# Mutating a nanobody against Staphylococcus aureus SigS

The target is RNA polymerase sigma factor SigS: MKFNDVYNKHHKIIHHLLKKYNISYNYDEYYQLLLIKMWQLSQIYKPSSKQSLSSFLFTRLNFYLIDLFRQQNQLKDVILCENNSPTLTEQPTYFNEHDLRLQDIFKLLNQRERLWLKLYLEGYKQFEIAEIMSLSLSTIKLIKMSVKRKCQHNFN

The starting nanobody, numbered sequentially like the target, is: EVQLVESGGGLVQPGGSLTLSCAASGFTVRDYIMAWYRQAPGKKRELVAGIDYGGRLFYMDSVKGRFTISRDNAKNSVYLQMNSLRAEDTAVYYCARFPLTPRVPSLHSHWGQGTLVTVSS

Folding the sequences together gives this model.
């Protein structure tokens, strides 16, 4: 899918979201962040999905923009190393990288595992993480299992 | 500290070529979406090209086929090869690190100071 075609058809979503949240201060900065995110999302969208491209872009850009607002408020969360069940919806989890427990977990992880964990915490589905990392879904499952094992092993 | 240092800009004739370099420190470029932006006088900053975590490339149609973004993980650097340059390519070019997640301050976006490219006969 060519991004210019996606942009020409869907760029009004960005303007709509910025207007929806009454963003006038730093408008261009937010616009550029949403534009790159739209680019990334357009690369992982599957045309065979039940969700239209427009709906997919709107939903994901909306959540990303909300996350940008919450980050400006410097919200702090505790992250639990627990993930065992498939869910129908995955919600982003907020965390502070200065949290000592999170930093201890990151030290145990290799580069692939840290990136996978960061994307998982952002709320990407496993097949989307596979597309972003250019890895097979099988490989993503192995990385997930390795992260889960390392996290549980050091939770004592 | 995160730093992005662009280089390779200059004066070039139409139809000429330049290679821009972005040397990164304080983070690993492989872990981020890296992008080139440009800003012409009196215009808004615009996306030019990007490269994601897995090496997937993005180009705006205005530069597709003329520009090539690449990444050298060993040198922790990103490049923009610009061929068939036109007067409308004149701008300050910025290397940018796209945020991995907005929830972690150290993973936020970062911009270089820019390098000027002038295409003039």
């Amino acid at each position: 899918m060519k991004f210019n075609d996606v942009y020409n058809k869907h760029h009004k979503i960005i303007h709509h979201l910025l207007k929806k949240y009454n963003i006038s201060y730093n408008y261009d900065e937010y616009y550029q962040l949403l534009l790159i995110k739209m680019w990334q999302l357009s690369q992982i969208y599957k045309p065979s999905s039940k969700q239209s491209l427009s709906s997919f872009l709107f939903t994901r850009l909306n959540f990303y923009l909300i996350d940008l607002f919450r980050q400006q408020n410097q919200l702090k969360d505790v992250i639990l190393c627990e993930n065992n069940s498939p869910t129908l919806t995955e919600q982003p989890t907020y965390f502070n990288e200065h949290d000592l427990r999170l930093q201890d977990i990151f030290k145990l992880l290799n580069q692939r595992e840290r990136l996978w964990l960061k994307l998982y915490l952002e709320g990407y589905k496993q097949f989307e993480i596979a597309e972003i990392m250019s890895l097979s879904l099988s490989t993503i499952k192995l990385i997930k299992m390795s992260v889960k094992r390392k996290c549980q092993h050091n939770f004592n | 500290e995160v730093q992005l240092v662009e280089s390779g800009g200059g004066l070039v004739q139409p139809g000429g070529s330049l290679t821009l370099s972005c040397a990164a420190s304080g983070f690993t470029v492989r872990d981020y979406i890296m992008a080139w932006y440009r800003q012409a006088p009196g215009k808004k900053r615009e996306l030019v090209a990007g490269i994601d975590y897995g090496g997937r490339l993005f180009y705006m149609d205005s530069v597709k086929g003329r520009f090539t973004i690449s990444r050298d993980n060993a040198k922790n650097s990103v490049y923009l090869q610009m061929n068939s340059l036109r007067a409308e390519d004149t701008a300050v070019y910025y290397c940018a690190r796209f945020p991995l997640t907005p929830r972690v301050p150290s993973l936020h976006s970062h911009w270089g100071q820019g390098t000027l490219v002038t295409v003039s006969s």

Every structure and outcome here is a model's prediction, and none has been measured.

## Trial 1: Y53E, R103L, V104S

Binder Tyr53 in CDR2 hydrogen-bonds to target Gln40 and lies against Leu115, Leu119 and Ile132. In CDR3, Arg103 forms a salt bridge with target Asp67, and Val104 grazes target Glu97. What do these mutations do to affinity?

Result: They reduce predicted affinity, so the start remains the running best. No reliable pose emerges to show which mutation is responsible.

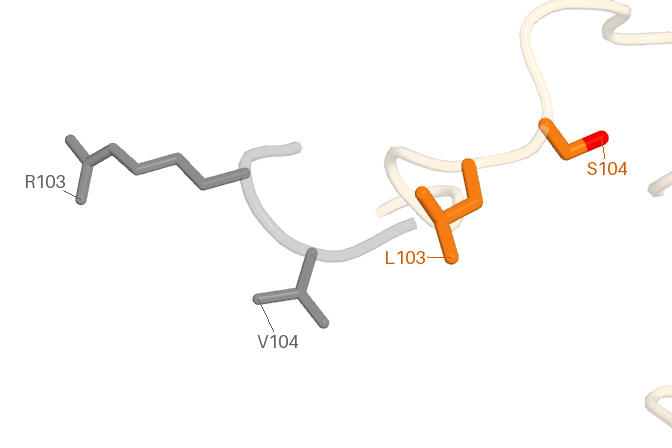
R103L and V104S, with the old binder laid onto the new pose, old side chains gray and new ones orange; target residues, elsewhere blue, are too distant to draw. These views use one predicted model apiece and draw its polar contacts as dashes; the discussion ignores those that don't recur across predictions.

## Trial 2: I33V

Binder Ile33 in CDR1 contacts target Ile36 and Gln40. Does the I33V variant bind more tightly or more loosely than the running best?

Result: Neither; it is predicted to bind about as well and is not kept. The shorter valine retains only Ile36. The pose shifts, gaining CDR1 hydrogen bonds to target Gln111 and Lys118 but losing the bridge to Asp67, perhaps an even trade.

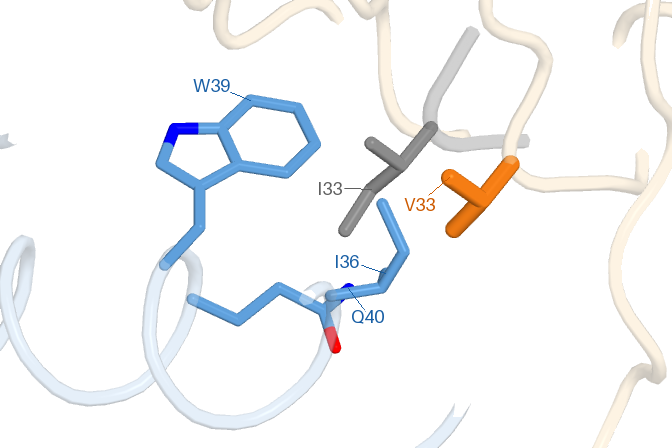
I33V beside target Ile36, Trp39 and Gln40.

## Trial 3: D31L

Binder Asp31 in CDR1 only brushes target Gln111. What effect does D31L have on affinity?

Result: Predicted affinity decreases, and the pose is uncertain. The faint original contact does not explain this, though the lost negative charge may matter.

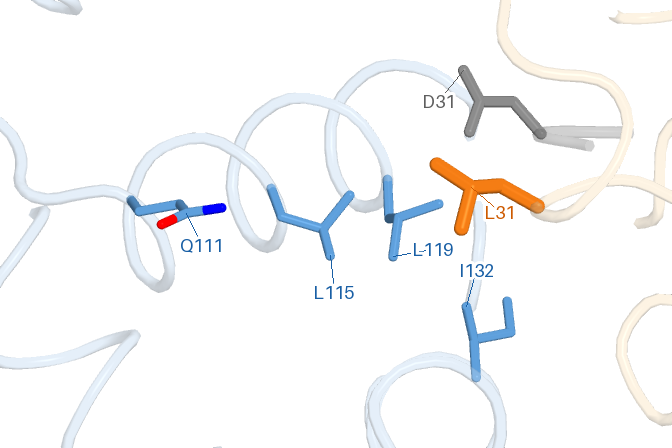
D31L with target Gln111, Leu115, Leu119 and Ile132.

## Trial 4: R103T

Binder Arg103 pairs with target Asp67. Is the variant with a short, neutral threonine a weaker or stronger partner?

Result: Apparently neither, by prediction, and it is not kept. The salt bridge may be dispensable, although threonine's contacts cannot be assigned with confidence.

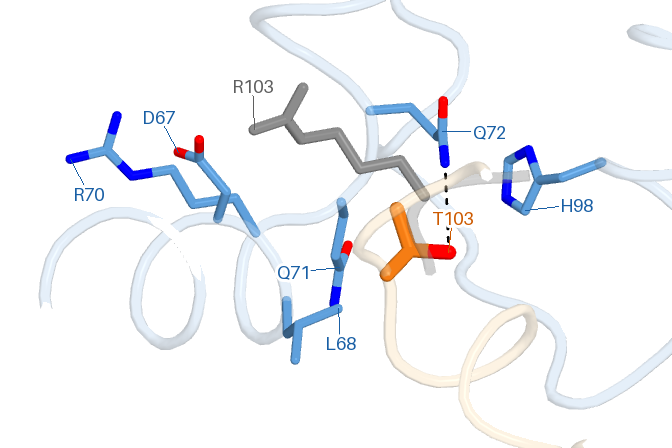
R103T near target Asp67, Leu68 and Gln71, with the old binder laid onto the new pose.

## Trial 5: I33N, R56Q

Binder Ile33 touches target Ile36 and Gln40, while Arg56 in CDR2 rests on target Gln43 and pairs with Glu131. Does this variant hold on more tightly?

Result: Seemingly not; its predicted grip loosens, with no dependable pose. Polar asparagine may suit Ile36 poorly, or the loss of arginine's charge may contribute.

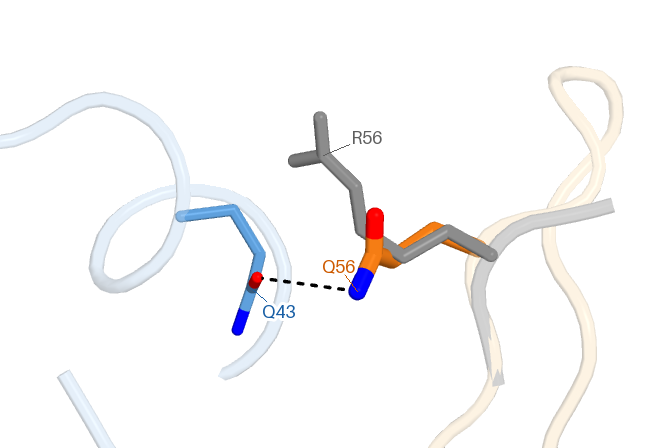
R56Q near target Gln43, with the old binder laid onto the new pose.

## Trial 6: G50I, F58K

In the binder's CDR2, Gly50 skims target Trp39 and Phe58 packs against it. Do these mutations leave binding better or worse?

Result: Worse, in the model, and the pose is unresolved. Isoleucine may crowd the tryptophan, or lysine may place a charge on a hydrophobic surface.

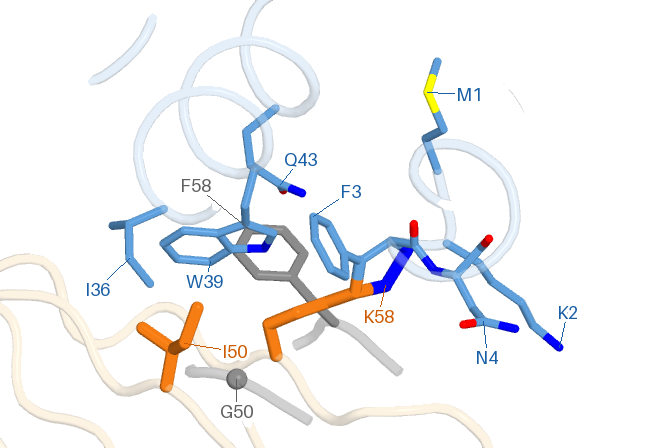
F58K and G50I with target Phe3, Ile36 and Trp39.

## Trial 7: Y53Q, T101Y

Binder Tyr53 contacts target Gln40, Leu115, Leu119 and Ile132, and Thr101 in CDR3 meets target Glu122. What does this pair do to affinity?

Result: It reduces predicted affinity. Without a trustworthy pose, neither the ring lost at 53 nor the bulk added at 101 can be singled out.

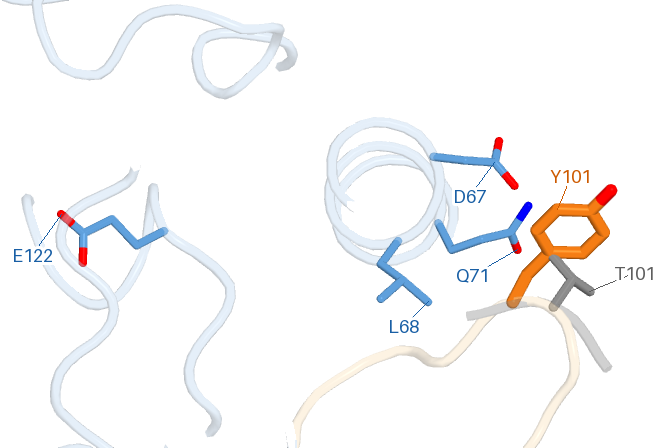
T101Y with target Asp67, Leu68, Gln71 and Glu122.

## Trial 8: R56H, P99L, H108P

Binder Arg56 engages target Gln43 and Glu131. In CDR3, Pro99 sits on target Leu33, and His108 grazes target Gln71. Does this variant bind more tightly or more loosely?

Result: More loosely, the model predicts, with no clear pose. Removing one proline and adding another could reshape CDR3, but the three effects are not separated.

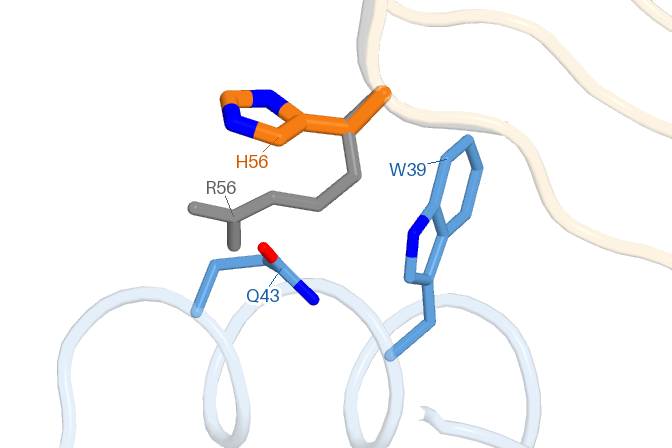
R56H near target Trp39 and Gln43, with the old binder laid onto the new pose.

## Trial 9: I33V, L107D, S109I

Binder Ile33 touches target Ile36 and Gln40. In CDR3, Leu107 leans on target Lys118, and Ser109 just reaches target Leu33. How is affinity affected?

Result: Predicted affinity increases greatly, and this becomes the running best. In a shifted pose, binder Ile109 packs against target Glu29, Gln32 and Leu33, with a backbone hydrogen bond to Glu29. Binder Asp31 gains a salt bridge to target Arg114, while Val33 makes little contact and Asp107 sits near the like-charged target Asp99. Since I33V alone changes little, the added packing at 109 is a plausible contributor, though it is not isolated.

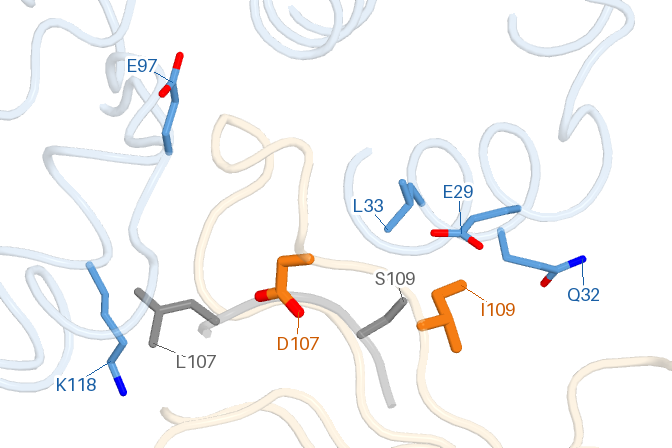
S109I and L107D with target Glu29, Gln32, Leu33 and Lys118.

## Trial 10: Y53E, P102S, R103L

Binder Tyr53 now lies against target Leu115, Lys118 and Leu119 and hydrogen-bonds to Glu122. In CDR3, Pro102 contacts target Tyr64, Leu68 and Glu122, while Arg103 pairs with target Asp67. Is this variant a weaker or stronger partner?

Result: Weaker, it appears from the prediction. Binder Glu53 bonds to target Gln40 and Lys118 but approaches the negative Glu122. Binder Ser102 keeps Tyr64 and Leu68, and Leu103 trades its salt bridge for packing. Small costs may add up.

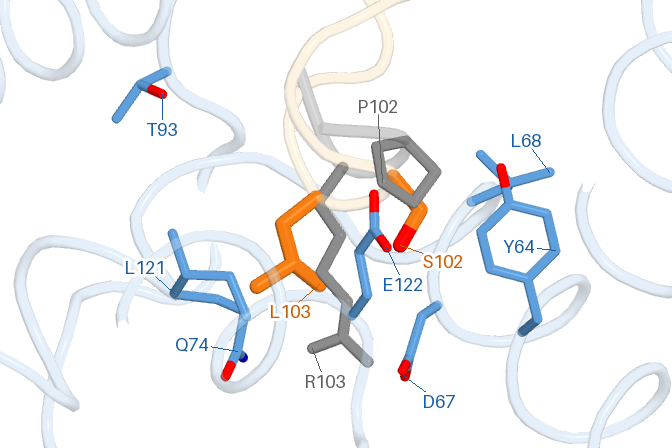
R103L and P102S with target Tyr64, Asp67, Leu68 and Leu121.

## Trial 11: P105H

Binder Pro105 in CDR3 has no consistent target contact. Does the P105H variant hold on more tightly?

Result: Seemingly not; its predicted grip stays similar, and it is not kept. Histidine reaches target Gln71, but the pose shifts and the bridge to Arg114 disappears, so gains and losses may cancel.

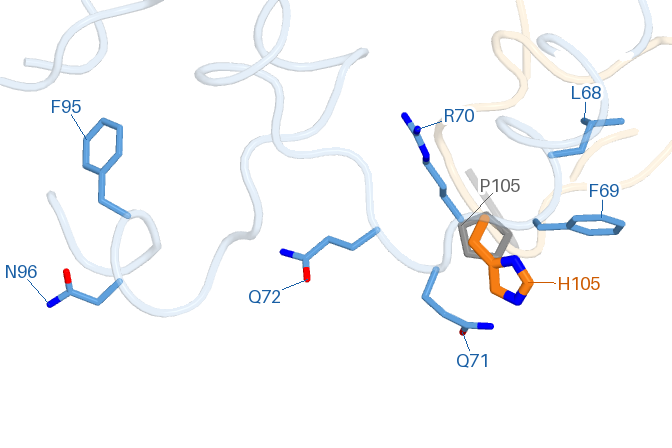
P105H with target Leu68, Gln71 and Phe95.

## Trial 12: R103Q, P105V

Binder Arg103 pairs with target Asp67, while binder Pro105 lacks a steady partner. Is binding better or worse with these mutations?

Result: Neither; predicted binding looks about equal, and the running best stands. Binder Gln103 meets target Gln71 and Phe95, and Val105 meets target Pro92, possibly offsetting the lost salt bridge.

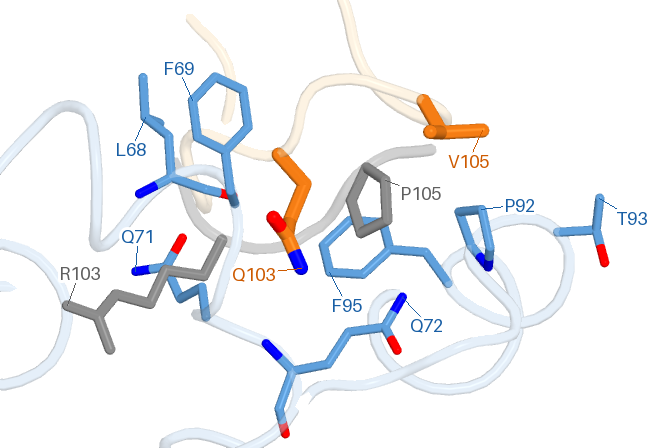
R103Q and P105V with target Gln71, Pro92 and Phe95.

## Trial 13: F58L

Binder Phe58 contacts target Phe3, Ile36 and Trp39. What does F58L do to affinity?

Result: It raises predicted affinity and is carried forward. Leucine retains Phe3 and Trp39, while binder Tyr53 gains a hydrogen bond to target Gln40, and binder Tyr59 a backbone one to target Asn4. A smaller hydrophobic side chain may let CDR2 settle more closely.

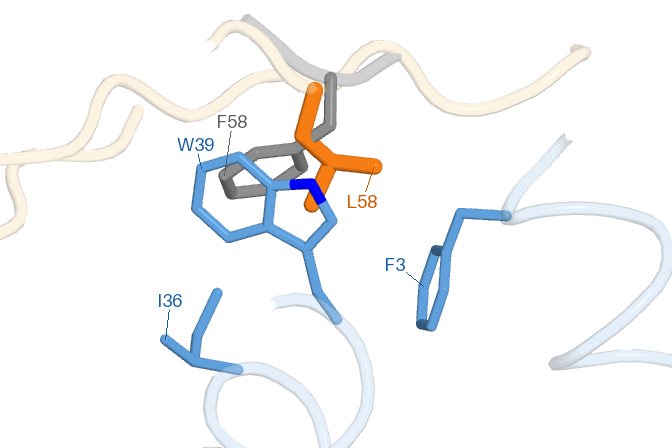
F58L against target Phe3, Ile36 and Trp39.

## Trial 14: P102N

Binder Pro102 rests on target Tyr64, Asp67 and Leu68. Does the P102N variant bind more tightly or more loosely?

Result: Neither; it is expected to bind about as well and is not kept. Asparagine loses Leu68 but makes a backbone hydrogen bond to target Gln71, which may compensate.

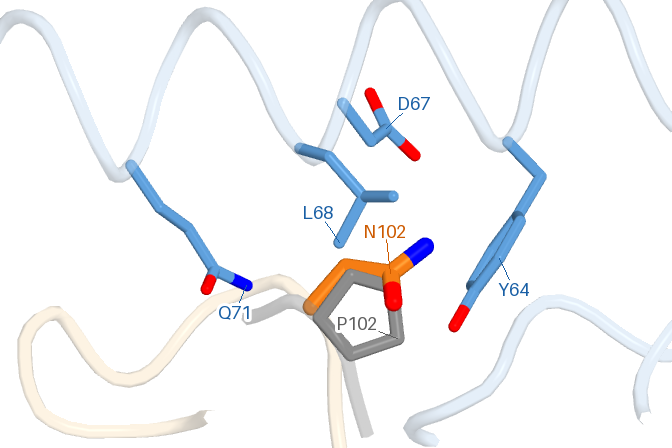
P102N with target Tyr64, Asp67, Leu68 and Gln71.

## Trial 15: Y53E

Binder Tyr53 hydrogen-bonds to target Gln40 and Glu122 and covers Leu115, Lys118 and Leu119. What effect does Y53E alone have on affinity?

Result: No discernible effect is predicted, and tyrosine stays. Glutamate still touches Leu115 and forms a salt bridge with Lys118, perhaps balancing repulsion from Glu122. Y53E alone therefore may not explain trials 1 and 10, although their backgrounds differ.

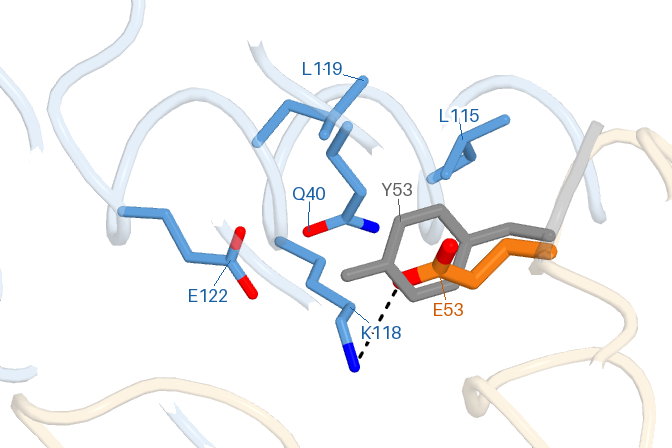
Y53E with target Gln40, Leu115, Lys118 and Glu122.

## Trial 16: R56Y, Y59T

Binder Arg56 touches target Gln43 and Ile132, and Tyr59 in CDR2 bonds through its backbone to target Asn4. Is this variant a weaker or stronger partner?

Result: Apparently neither, as computed, and it is not kept. Binder Tyr56 only skims target Trp39 and Gln43. Binder Thr59 preserves the backbone bond, which presumably needs no particular side chain.

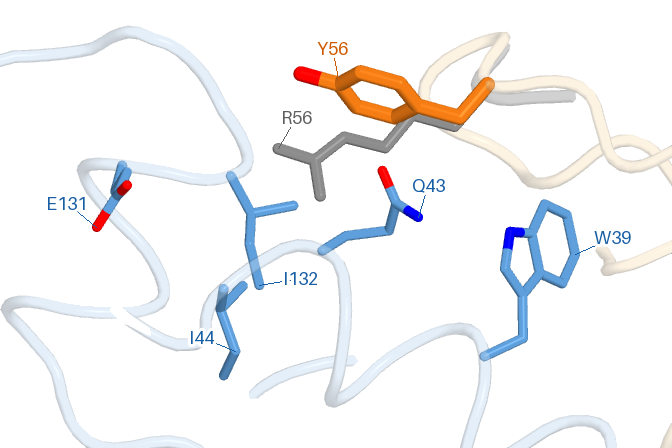
R56Y with target Trp39, Gln43 and Ile132.

## Trial 17: L100K, V104I

In CDR3, Leu100 nestles against target Leu102, Phe106 and Lys118, and binder Val104 also touches Leu102. Does this variant hold on more tightly?

Result: Seemingly not; its predicted grip loosens. The pose shifts, binder Lys100 finds no lasting contact, and Ile104 makes a backbone hydrogen bond to target Gln71. Lysine probably suits a hydrophobic patch beside Lys118 poorly, though V104I may contribute.

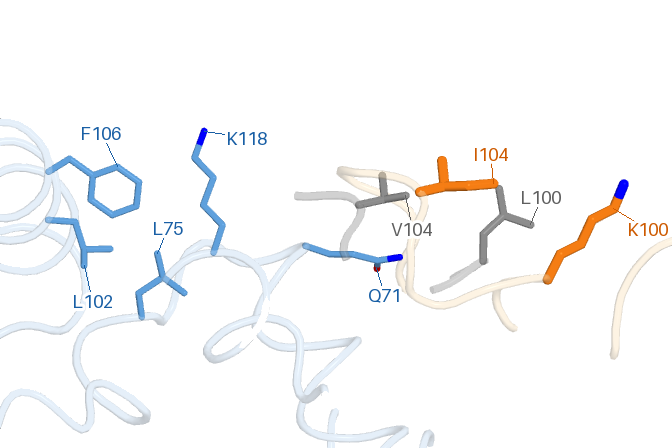
L100K and V104I with target Gln71, Leu102, Phe106 and Lys118.

## Trial 18: R30S, P105H

Binder Arg30 in CDR1 hydrogen-bonds to target Gln111 and lies near Arg114. Binder Pro105 has no regular contact. Do these mutations leave binding better or worse?

Result: Far better, by prediction, giving a new running best. Binder Ser30 makes a backbone hydrogen bond to target Lys118, while His105 only brushes target Phe95 and Leu102. P105H alone changes little on an earlier background, so relief of repulsion between the two arginines is the likelier reason.

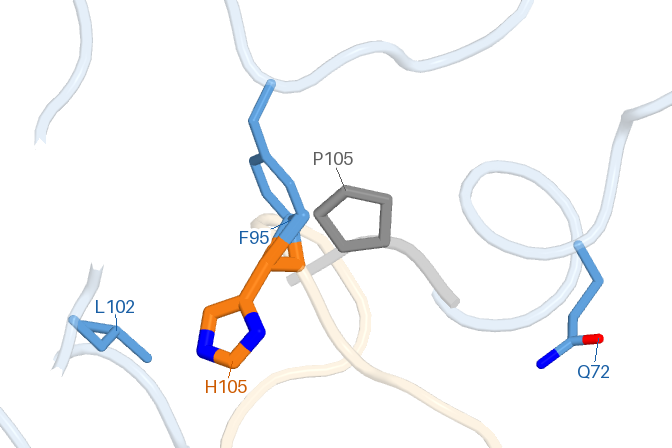
P105H with target Gln72, Phe95 and Leu102.

## Trial 19: G50F, F98V, I109Y

Binder Gly50 skims target Trp39. In CDR3, Phe98 covers target Gln32, Leu33 and Ile36, while Ile109 contacts target Leu33 and Glu29, with a backbone bond to the latter. What do these mutations do to affinity?

Result: They sharply reduce predicted affinity. Binder Phe50 reaches Ile36 and Trp39, but the pose shifts; Val98 keeps only Ile36, and Tyr109 only its packing against Glu29. Crowding at 50 and lost coverage of Leu33 are both plausible causes.

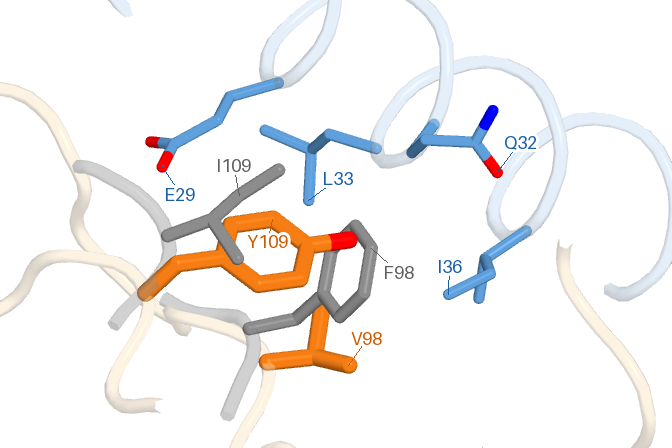
I109Y and F98V with target Glu29, Gln32, Leu33 and Ile36.

## The overall best: R30S, I33V, F58L, P105H, L107D, S109I

The design from trial 18, which includes the mutations of trials 9 and 13, is predicted to bind far better than the start, with a confidently modelled interface.

Its sequence is: EVQLVESGGGLVQPGGSLTLSCAASGFTVSDYVMAWYRQAPGKKRELVAGIDYGGRLLYMDSVKGRFTISRDNAKNSVYLQMNSLRAEDTAVYYCARFPLTPRVHSDHIHWGQGTLVTVSS

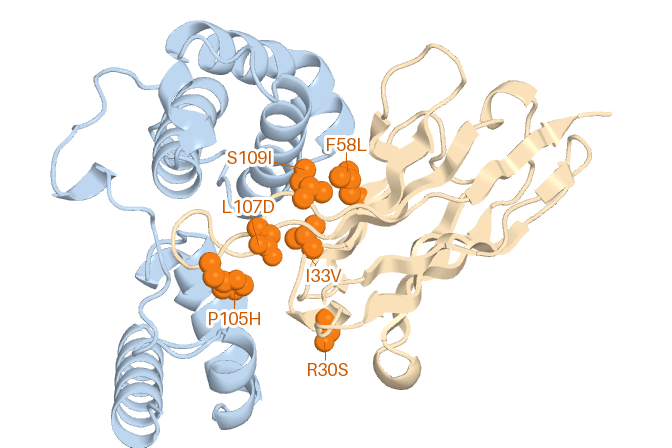
The final complex, with the target pale blue, the binder pale orange and side chains differing from the start as orange spheres.

## What this target wants from a binder

The predictions favor hydrophobic side chains at the main packing sites: binder Leu58 on target Phe3 and Trp39, binder Phe98, Pro99 and Ile109 around target Leu33, and binder Leu100 on target Phe106. Framework Tyr37, Leu47 and Asp61 add contacts to target Gln32, Ile36 and Asn4, but are never varied.

Near target Arg114 and Lys118, they favor an acidic binder Asp31 and a small, neutral residue at 30. Binder positions 53, 102 and 103 also contact the target, yet each tolerates a polar replacement made alone.

They disfavor leucine at binder position 31. Bulk at 50, lysine at 58 or 100, and asparagine at 33 also look best avoided, though that evidence comes only from combined mutations.